The target, bacterial desulfoferrodoxin: MREQKFFRCNHCGNVITKLVDSSVPVVCCGERMEELKANTTEASVEKHLPVVEQMGNGVFTVKVGGVPHPMTADHHIAFIYVQTAGGGLVAYLADKPEATFCRCAEEPTAVYEYCNLHGLWKTEF

The starting design, an 88-residue minibinder: GEELVQIAKNTAALVDRYSSQFVKSPNSRNSIARIFRILLRALRRLMKKARKAGDKRRYNLFKKQRKETAKAFRRFKRAARAYVKAHQ

Modelled complex:
């Protein structure tokens, strides 16, 4: 299984993932981007572990945690990423800490979410 | 302090509700186990603090929650073992 890696610039807040990973570090704002390690922030675990709810007919919703996560300018979930064996789907979040996807060809192998204060979180299947 | 009790309750509820997902991969099983071990250690630490302060009410509160959290961890471990056995 391919592991999706995400990187952040600690100066400007850019978050990227590499479509092709050459293993050469990416520089942003004069500094190597930091690889985000999933599930390494201990605070608010119950608000961050992503989970999947099946909605039927190939539709599923990814939710962030078991209790509502803030969605303010200062503290929010910026995106949800769904990894499959052959690719990925991304949803950029605005109002709710959740997104709905259609599973057209492949089952998810992992789901990720990124909190601007608490980093990257992941559930693997 | 006492906010850890609610965090532990919410974590147990999350894991109970979605255990069928969390058991599917070794990395997810390990992450959930680590979370429970951290919570149990923190509750034990709070029990010790309450005991030293003579605070019987907080001691009993943390003791009860630690017991409930340990039960949730055992439920998760059982579900994880069953999944692994069924999907070898």
């Amino acid at each position: 299984m391919r592991e999706q890696k995400f990187f952040r610039c600690n100066h400007c807040g850019n978050v990227i993932t590499k479509l092709v990973d050459s293993s050469v570090p990416v520089v942003c704002c004069g500094e190597r981007m930091e690889e985000l390690k999933a599930n390494t922030t201990e605070a608010s675990v119950e608000k961050h572990l992503p989970v999947v709810e099946q909605m039927g007919n190939g539709v599923f919703t990814v939710k962030v945690g078991g209790v509502p996560h803030p969605m303010t300018a200062d503290h929010h979930i910026a995106f949800i990423y769904v990894q499959t064996a052959g690719g990925g789907l991304v949803a950029y979040l605005a109002d709710k800490p959740e997104a709905t996807f259609c599973r057209c060809a492949e089952e998810p192998t992992a789901v990720y979410e990124y909190c601007n204060l608490h980093g990257l979180w992941k559930t693997e299947f | 302090g006492e906010e850890l009790v609610q965090i532990a309750k919410n974590t147990a509820a999350l894991v109970d509700r979605y255990s069928s997902q969390f058991v599917k991969s070794p990395n997810s099983r390990n992450s959930i186990a680590r979370i429970f071990r951290i919570l149990l250690r923190a509750l034990r630490r709070l029990m010790k603090k309450a005991r030293k302060a003579g605070d019987k009410r907080r001691y009993n509160l943390f003791k009860k929650q630690r017991k409930e959290t340990a039960k949730a961890f055992r439920r998760f471990k059982r579900a994880a073992r069953a999944y692994v056995k069924a999907h070898q």

The site ran from a short target helix, Val45 to Lys47, across Leu49 to the strands carrying Pro50 to Glu53 and Lys122 to Glu124. The binder's first helix stretched from target Glu46 to Phe125, while its second reached back from target Glu124 to Val45. Nothing here was measured; structures and outcomes alike are computational predictions. Each mutant was made from the reference, the best design so far, and replaced it only if predicted to bind better.

## Position 21

Glutamine 21 to alanine, when placed in the reference, shifted predicted binding sharply for the worse. Gln21, on the binder's first helix, had hydrogen-bonded to the backbone of target Val52 and rested against Val52 and Phe125. The mutant could not be placed reliably on the target. A methyl group can neither make that bond nor fill the same space, which probably explains the loss.

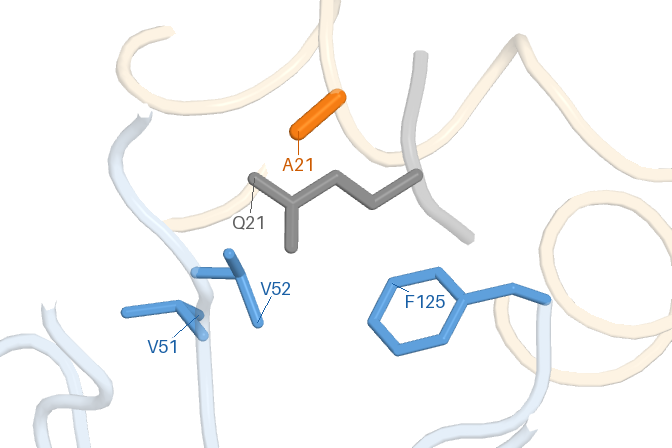
Glutamine 21 to alanine, with the old side chain in gray, the new in orange, and target Val51, Val52 and Phe125 in blue. These views use one predicted model apiece and draw its polar contacts as dashes; the description keeps to bonds found in a majority of the models.

## Positions 14 and 21

Taken together, leucine 14 to tryptophan and glutamine 21 to leucine appeared to disfavor modelled binding strongly. Binder Leu14 had lain against target Glu46 and Gly65, and no dependable complex emerged for the mutant. An indole may be too large there, and leucine cannot make the glutamine's hydrogen bond, so either mutation could have been responsible.

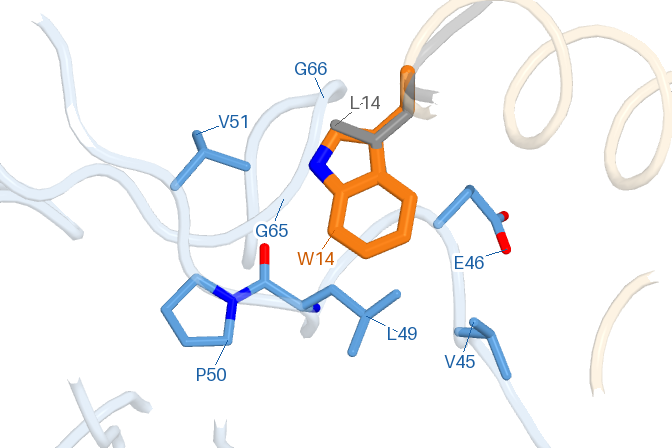
Leucine 14 to tryptophan, overlaid on the earlier pose near target Val45, Glu46, Leu49 and Gly65.

## Position 32

With isoleucine 32 changed to phenylalanine, recognition of the target was predicted to deteriorate greatly. Ile32, on the binder's second helix, had only grazed target Leu49, yet the mutant had no well-defined binding mode. So slight a contact does not explain the result, although the ring may have disturbed how the binder's helices fit together.

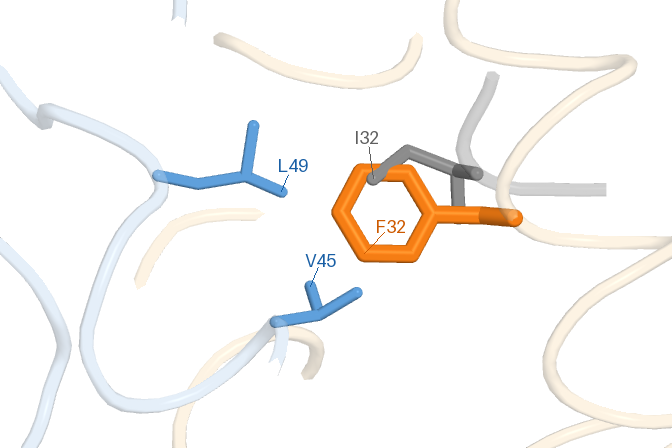
Isoleucine 32 to phenylalanine, beside target Val45 and Leu49.

## Positions 22 and 24

Relative to the reference, phenylalanine 22 to threonine with lysine 24 to proline greatly weakened the computed association. Binder Phe22 had covered a hydrophobic patch of target Leu49, Val51 and Thr123, while binder Lys24 leaned on target Phe125. The mutant's placement was uncertain. Threonine would cover less of the patch and proline could distort the end of the first helix, but the effects were not separated.

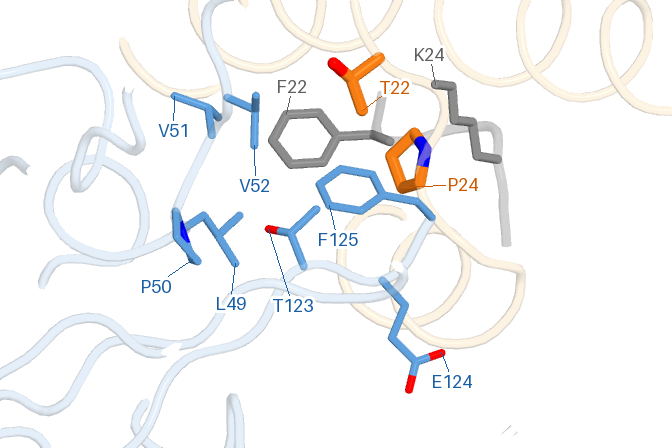
Phenylalanine 22 to threonine and lysine 24 to proline, overlaid on the earlier pose near target Leu49, Val51, Thr123 and Phe125.

## Positions 18 and 31

With tyrosine 18 to arginine and serine 31 to threonine, the predicted grip was far looser than before. Binder Tyr18 had lain over target Val51 and hydrogen-bonded to Glu53, whereas binder Ser31 scarcely reached target Asn39. No convincing complex was found. I suspect the loss of the ring, even though arginine could pair with glutamate, but neither mutation was tested alone.

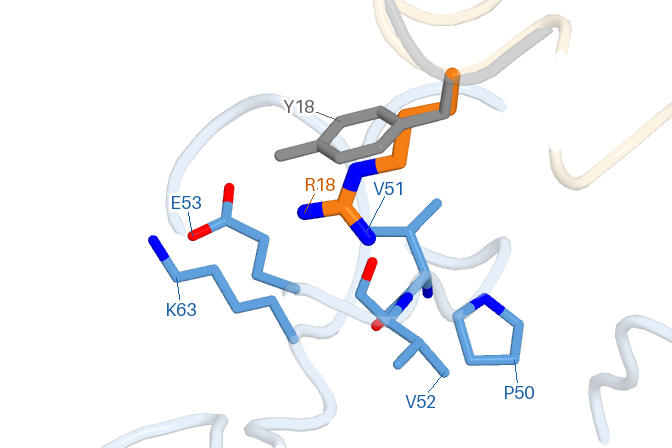
Tyrosine 18 to arginine, overlaid on the earlier pose near target Val51, Glu53 and Lys63.

## Position 7

Modelling isoleucine 7 to lysine suggested essentially unchanged binding. Both side chains rested against target Glu46 from early in the binder's first helix. The lysine formed no salt bridge, which may be why its complementary charge brought nothing. The starting design remained the reference.

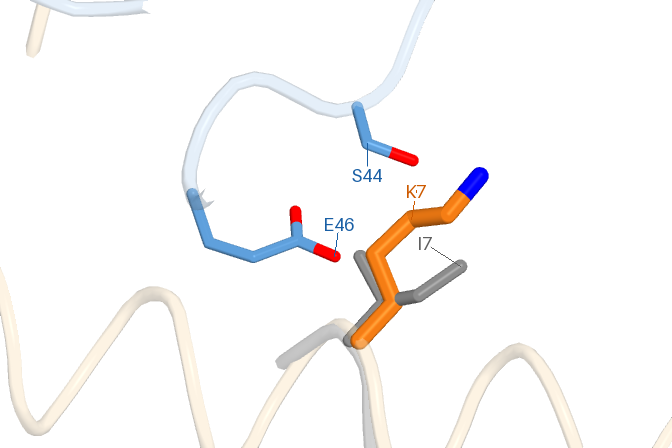
Isoleucine 7 to lysine, beside target Ser44 and Glu46.

## Position 31

Serine 31 to leucine, when placed in the reference, shifted predicted binding sharply for the better. Where the serine had hardly met target Asn39, the leucine settled against both Asn39 and Leu49. The larger nonpolar side chain probably filled a gap under the second helix and buried more of the hydrophobic patch. This mutant became the reference.

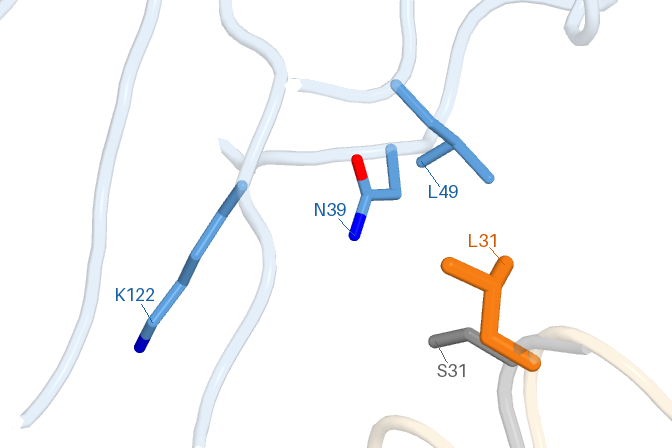
Serine 31 to leucine, among target Asn39, Leu49 and Lys122.

## Positions 28, 32 and 35

As a set, serine 28 to tyrosine, isoleucine 32 to tyrosine and isoleucine 35 to methionine appeared to disfavor computed binding heavily. The original residues had, respectively, hydrogen-bonded to the backbone of target Glu124, brushed Leu49 and contacted Val45. The mutant found no reliable seat. Two new rings may have crowded this face of the second helix, though no single mutation can be blamed.

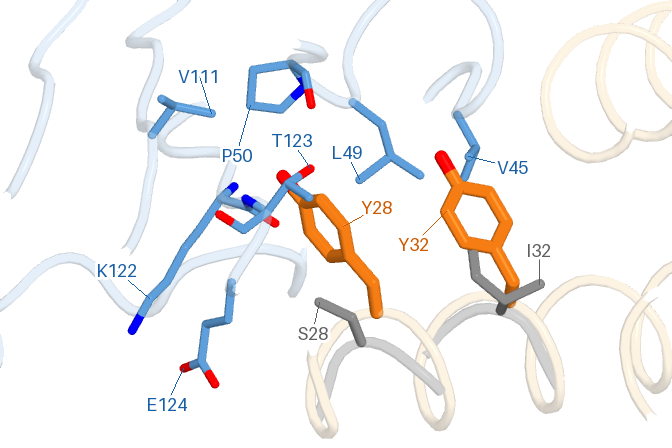
Serine 28 and isoleucine 32 each to tyrosine, overlaid on the earlier pose near target Val45, Leu49, Thr123 and Glu124.

## Positions 14, 22 and 31

With leucine 14 to proline, phenylalanine 22 to isoleucine and leucine 31 to phenylalanine, recognition was expected to deteriorate severely. There was no trustworthy complex from which to read new contacts. Proline in the middle of the first helix is an obvious suspect, but the other two mutations both altered side chains that had covered target Leu49.

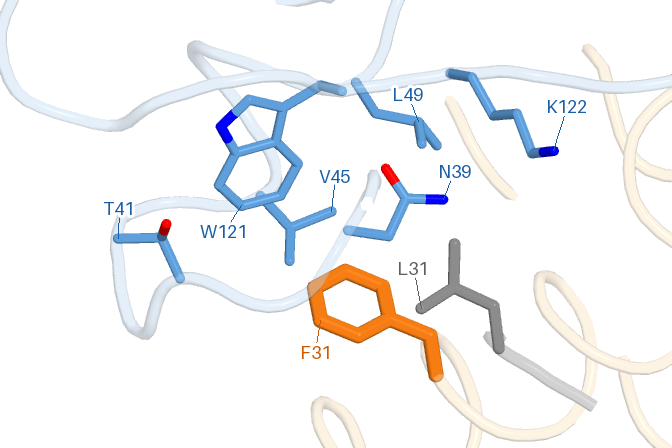
Leucine 31 to phenylalanine, among target Asn39, Val45, Leu49 and Trp121.

## Positions 25 and 28

Compared with the reference, serine 25 to arginine with serine 28 to leucine greatly weakened the predicted association. Arg25, in the binder's loop, still touched target Glu124 and Phe125, and binder Leu28 met target Leu49 and Thr123. However, the hydrogen bonds from both serines to target Glu124 disappeared, as did that from binder Asn27, and binder Leu31 came away from target Leu49. The new nonpolar contacts apparently could not offset these combined losses.

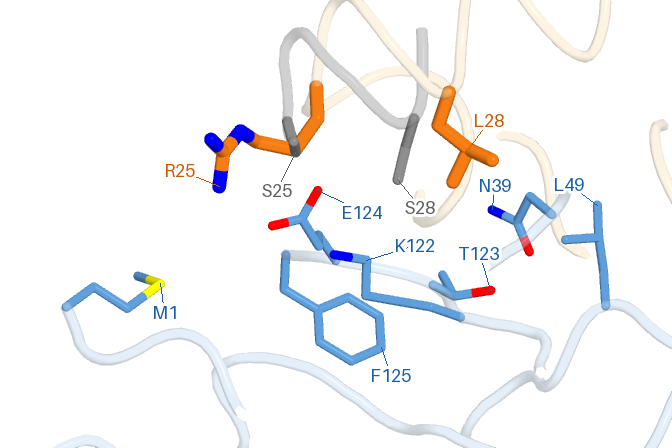
Serine 25 to arginine and serine 28 to leucine, near target Leu49, Thr123, Glu124 and Phe125.

## Positions 7 and 27

The mutant carrying isoleucine 7 to leucine and asparagine 27 to glutamine had a looser modelled grip than before. Binder Leu7 kept the contact with target Glu46. Binder Gln27 touched target Glu124 without the asparagine's hydrogen bond, and binder Ser25 switched from that glutamate's side chain to its backbone. The longer amide may have fitted this polar cluster poorly, although it was not tested alone.

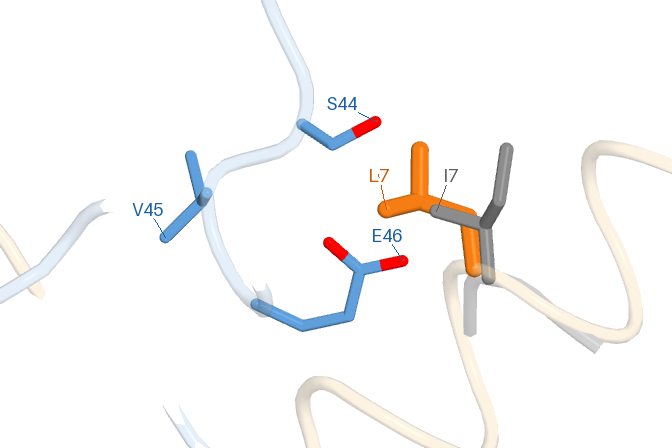
Isoleucine 7 to leucine, beside target Ser44, Val45 and Glu46.

## Positions 17, 28 and 31

Modelling arginine 17 to glutamine, serine 28 to valine and leucine 31 to phenylalanine suggested roughly unchanged binding. The binder lost its salt bridge from Arg17 to target Glu53 and its hydrogen bond from Ser28 to the target's Glu124 backbone. In exchange, binder Val28 lay against target Thr123 and Glu124, and binder Phe31 met target Asn39, Val45 and Trp121. Gains and losses may have cancelled, and none of these mutations was kept.

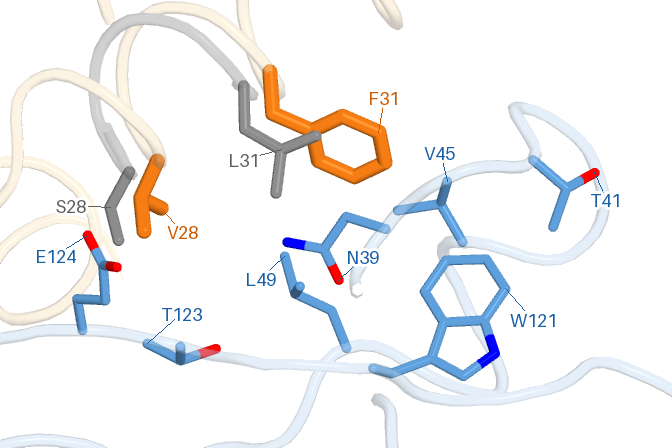
Leucine 31 to phenylalanine and serine 28 to valine, near target Asn39, Val45, Trp121, Thr123 and Glu124.

## Positions 14 and 22

Leucine 14 to lysine and phenylalanine 22 to isoleucine, placed in the reference, shifted predicted binding very unfavorably. The mutant's position on the target was unresolved. Lysine would put a charge where leucine had fitted against target Glu46 and Gly65, and isoleucine might not span the patch around target Val51. Every mutant altering either position had fared badly, though always with other mutations present.

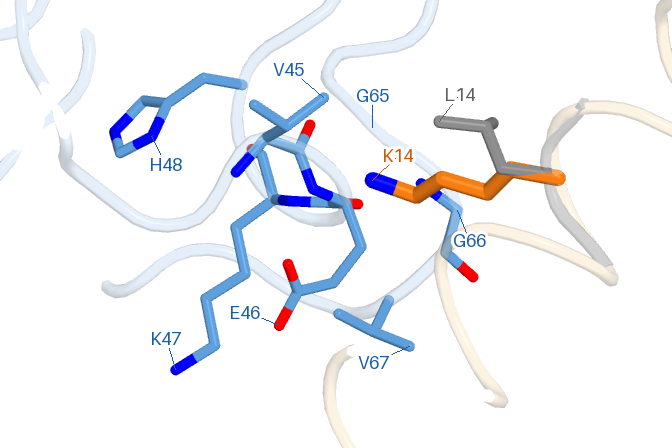
Leucine 14 to lysine, overlaid on the earlier pose near target Glu46, Gly65 and Gly66.

## Position 7 again

Taken on its own, isoleucine 7 to aspartate appeared neutral for predicted binding. It set a negative charge close to target Glu46, while binder Thr11 gained a hydrogen bond to that glutamate. The effects may have balanced, or the position may simply be tolerant, as lysine had suggested. The reference stayed as it was.

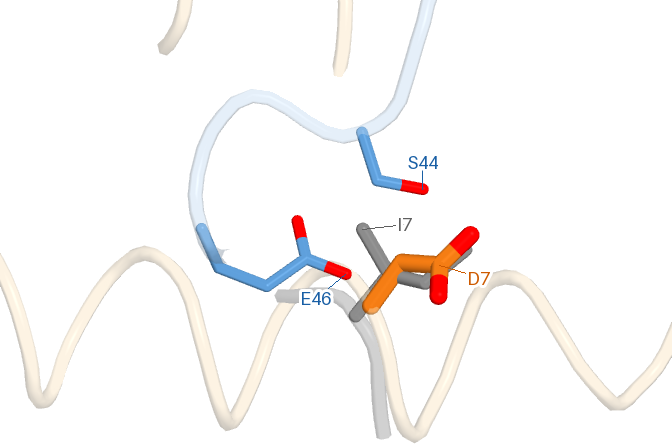
Isoleucine 7 to aspartate, beside target Ser44 and Glu46.

## Position 11

With threonine 11 changed to phenylalanine, recognition was predicted to deteriorate. The threonine, on the first helix, had only skimmed target Glu46. The ring reached target Val45, but binder Leu31 lost its contact with target Leu49, suggesting that added bulk on one helix unseated the other.

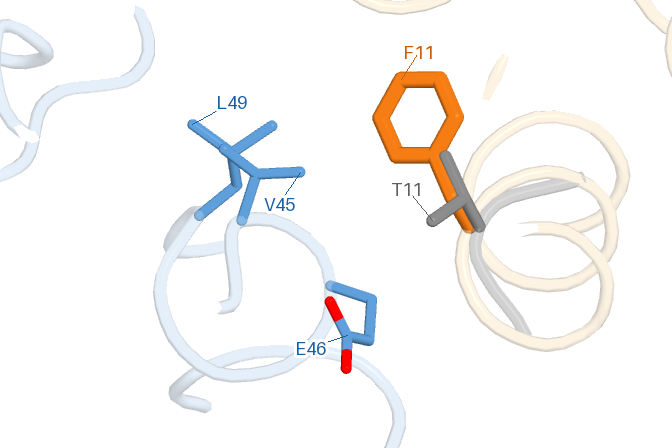
Threonine 11 to phenylalanine, near target Val45, Glu46 and Leu49.

## Positions 7, 10 and 35

Relative to the reference, isoleucine 7 to aspartate, asparagine 10 to aspartate and isoleucine 35 to tyrosine strengthened the computed association. Binder Ile35 had contacted only target Val45. The tyrosine spread across target Glu42, Ala43, Val45 and Glu46, hydrogen-bonding to Glu46 and the backbone of Ser44. Binder Asp7, still near target Glu46, formed a salt bridge with target Lys47, while binder Asp10 kept target Glu46 but left Val67.

Elsewhere, binder Thr11 bonded to target Glu46 and binder Ile32 closed on target Leu49, while binder Ser28 lost its hydrogen bond. The tyrosine seems the likeliest contributor, but it was never isolated. All three mutations were carried forward.

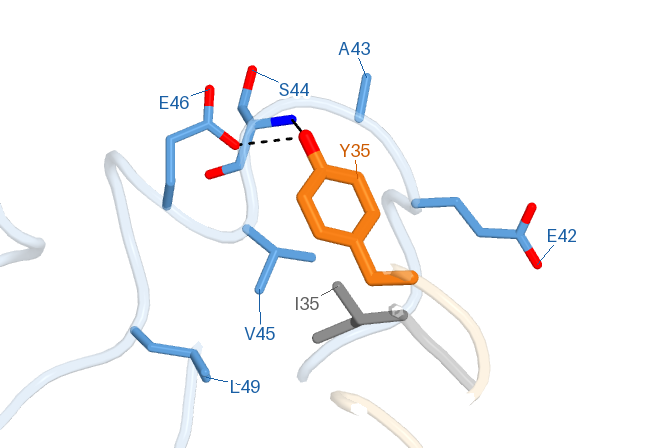
Isoleucine 35 to tyrosine, with target Glu42, Ala43, Ser44, Val45 and Glu46.

## Positions 28 and 38

With serine 28 to asparagine and isoleucine 38 to leucine, the predicted grip was tighter than before. Binder Ser28 had by now been only just within reach of target Thr123 and Glu124. Asparagine lay against that threonine and hydrogen-bonded to the backbone of target Lys122 and Glu124, as suits an amide that can both donate and accept. Binder Leu38 touched target Glu42 as the isoleucine had, so the contacts point to Asn28 without proving it. Both mutations were kept.

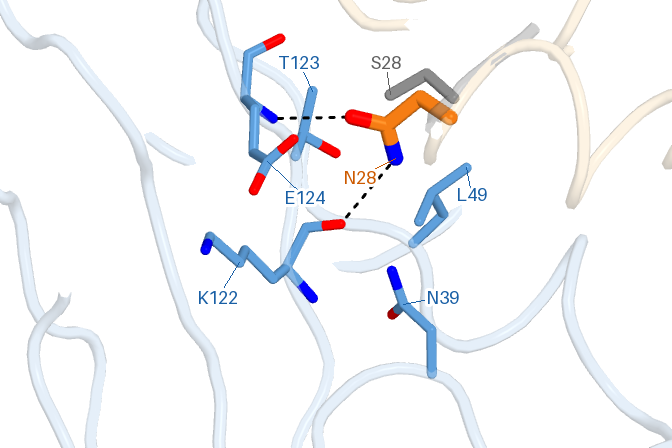
Serine 28 to asparagine, beside target Lys122, Thr123 and Glu124.

## What the target wants

The best design overall: GEELVQDAKDTAALVDRYSSQFVKSPNNRNLIARYFRLLLRALRRLMKKARKAGDKRRYNLFKKQRKETAKAFRRFKRAARAYVKAHQ

It carried Asp7, Asp10, Asn28, Leu31, Tyr35 and Leu38, had a confidently modelled interface, and was predicted to bind far better than the start.

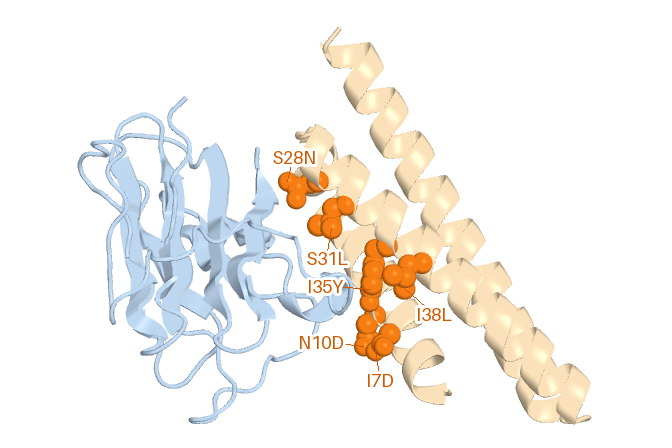
The final complex, with the target in pale blue, the binder in pale orange and the mutated side chains as orange spheres.

On the binder's first helix, the predictions favored keeping the Gln21 amide against the backbone of target Val52. Less directly, they favored aromatic rings at binder positions 18 and 22 over the target's Val51 patch, and leucine at 14 beside target Gly65. Binder position 7 tolerated either charge.

From the loop into the second helix, they favored short polar side chains at binder positions 25, 27 and 28, bonding to target Glu124 and its strand. Leucine at binder position 31, against target Asn39 and Leu49, gave the only gain traceable to a single mutation. Tyrosine at binder position 35 seemed to suit the target's Glu42 to Glu46 stretch by offering both a ring and a hydroxyl.

The predictions disfavored phenylalanine at binder positions 11 and 32 and alanine at 21. They also went against combinations that put proline in the first helix, removed its aromatic rings or stripped the hydrogen bonds around target Glu124.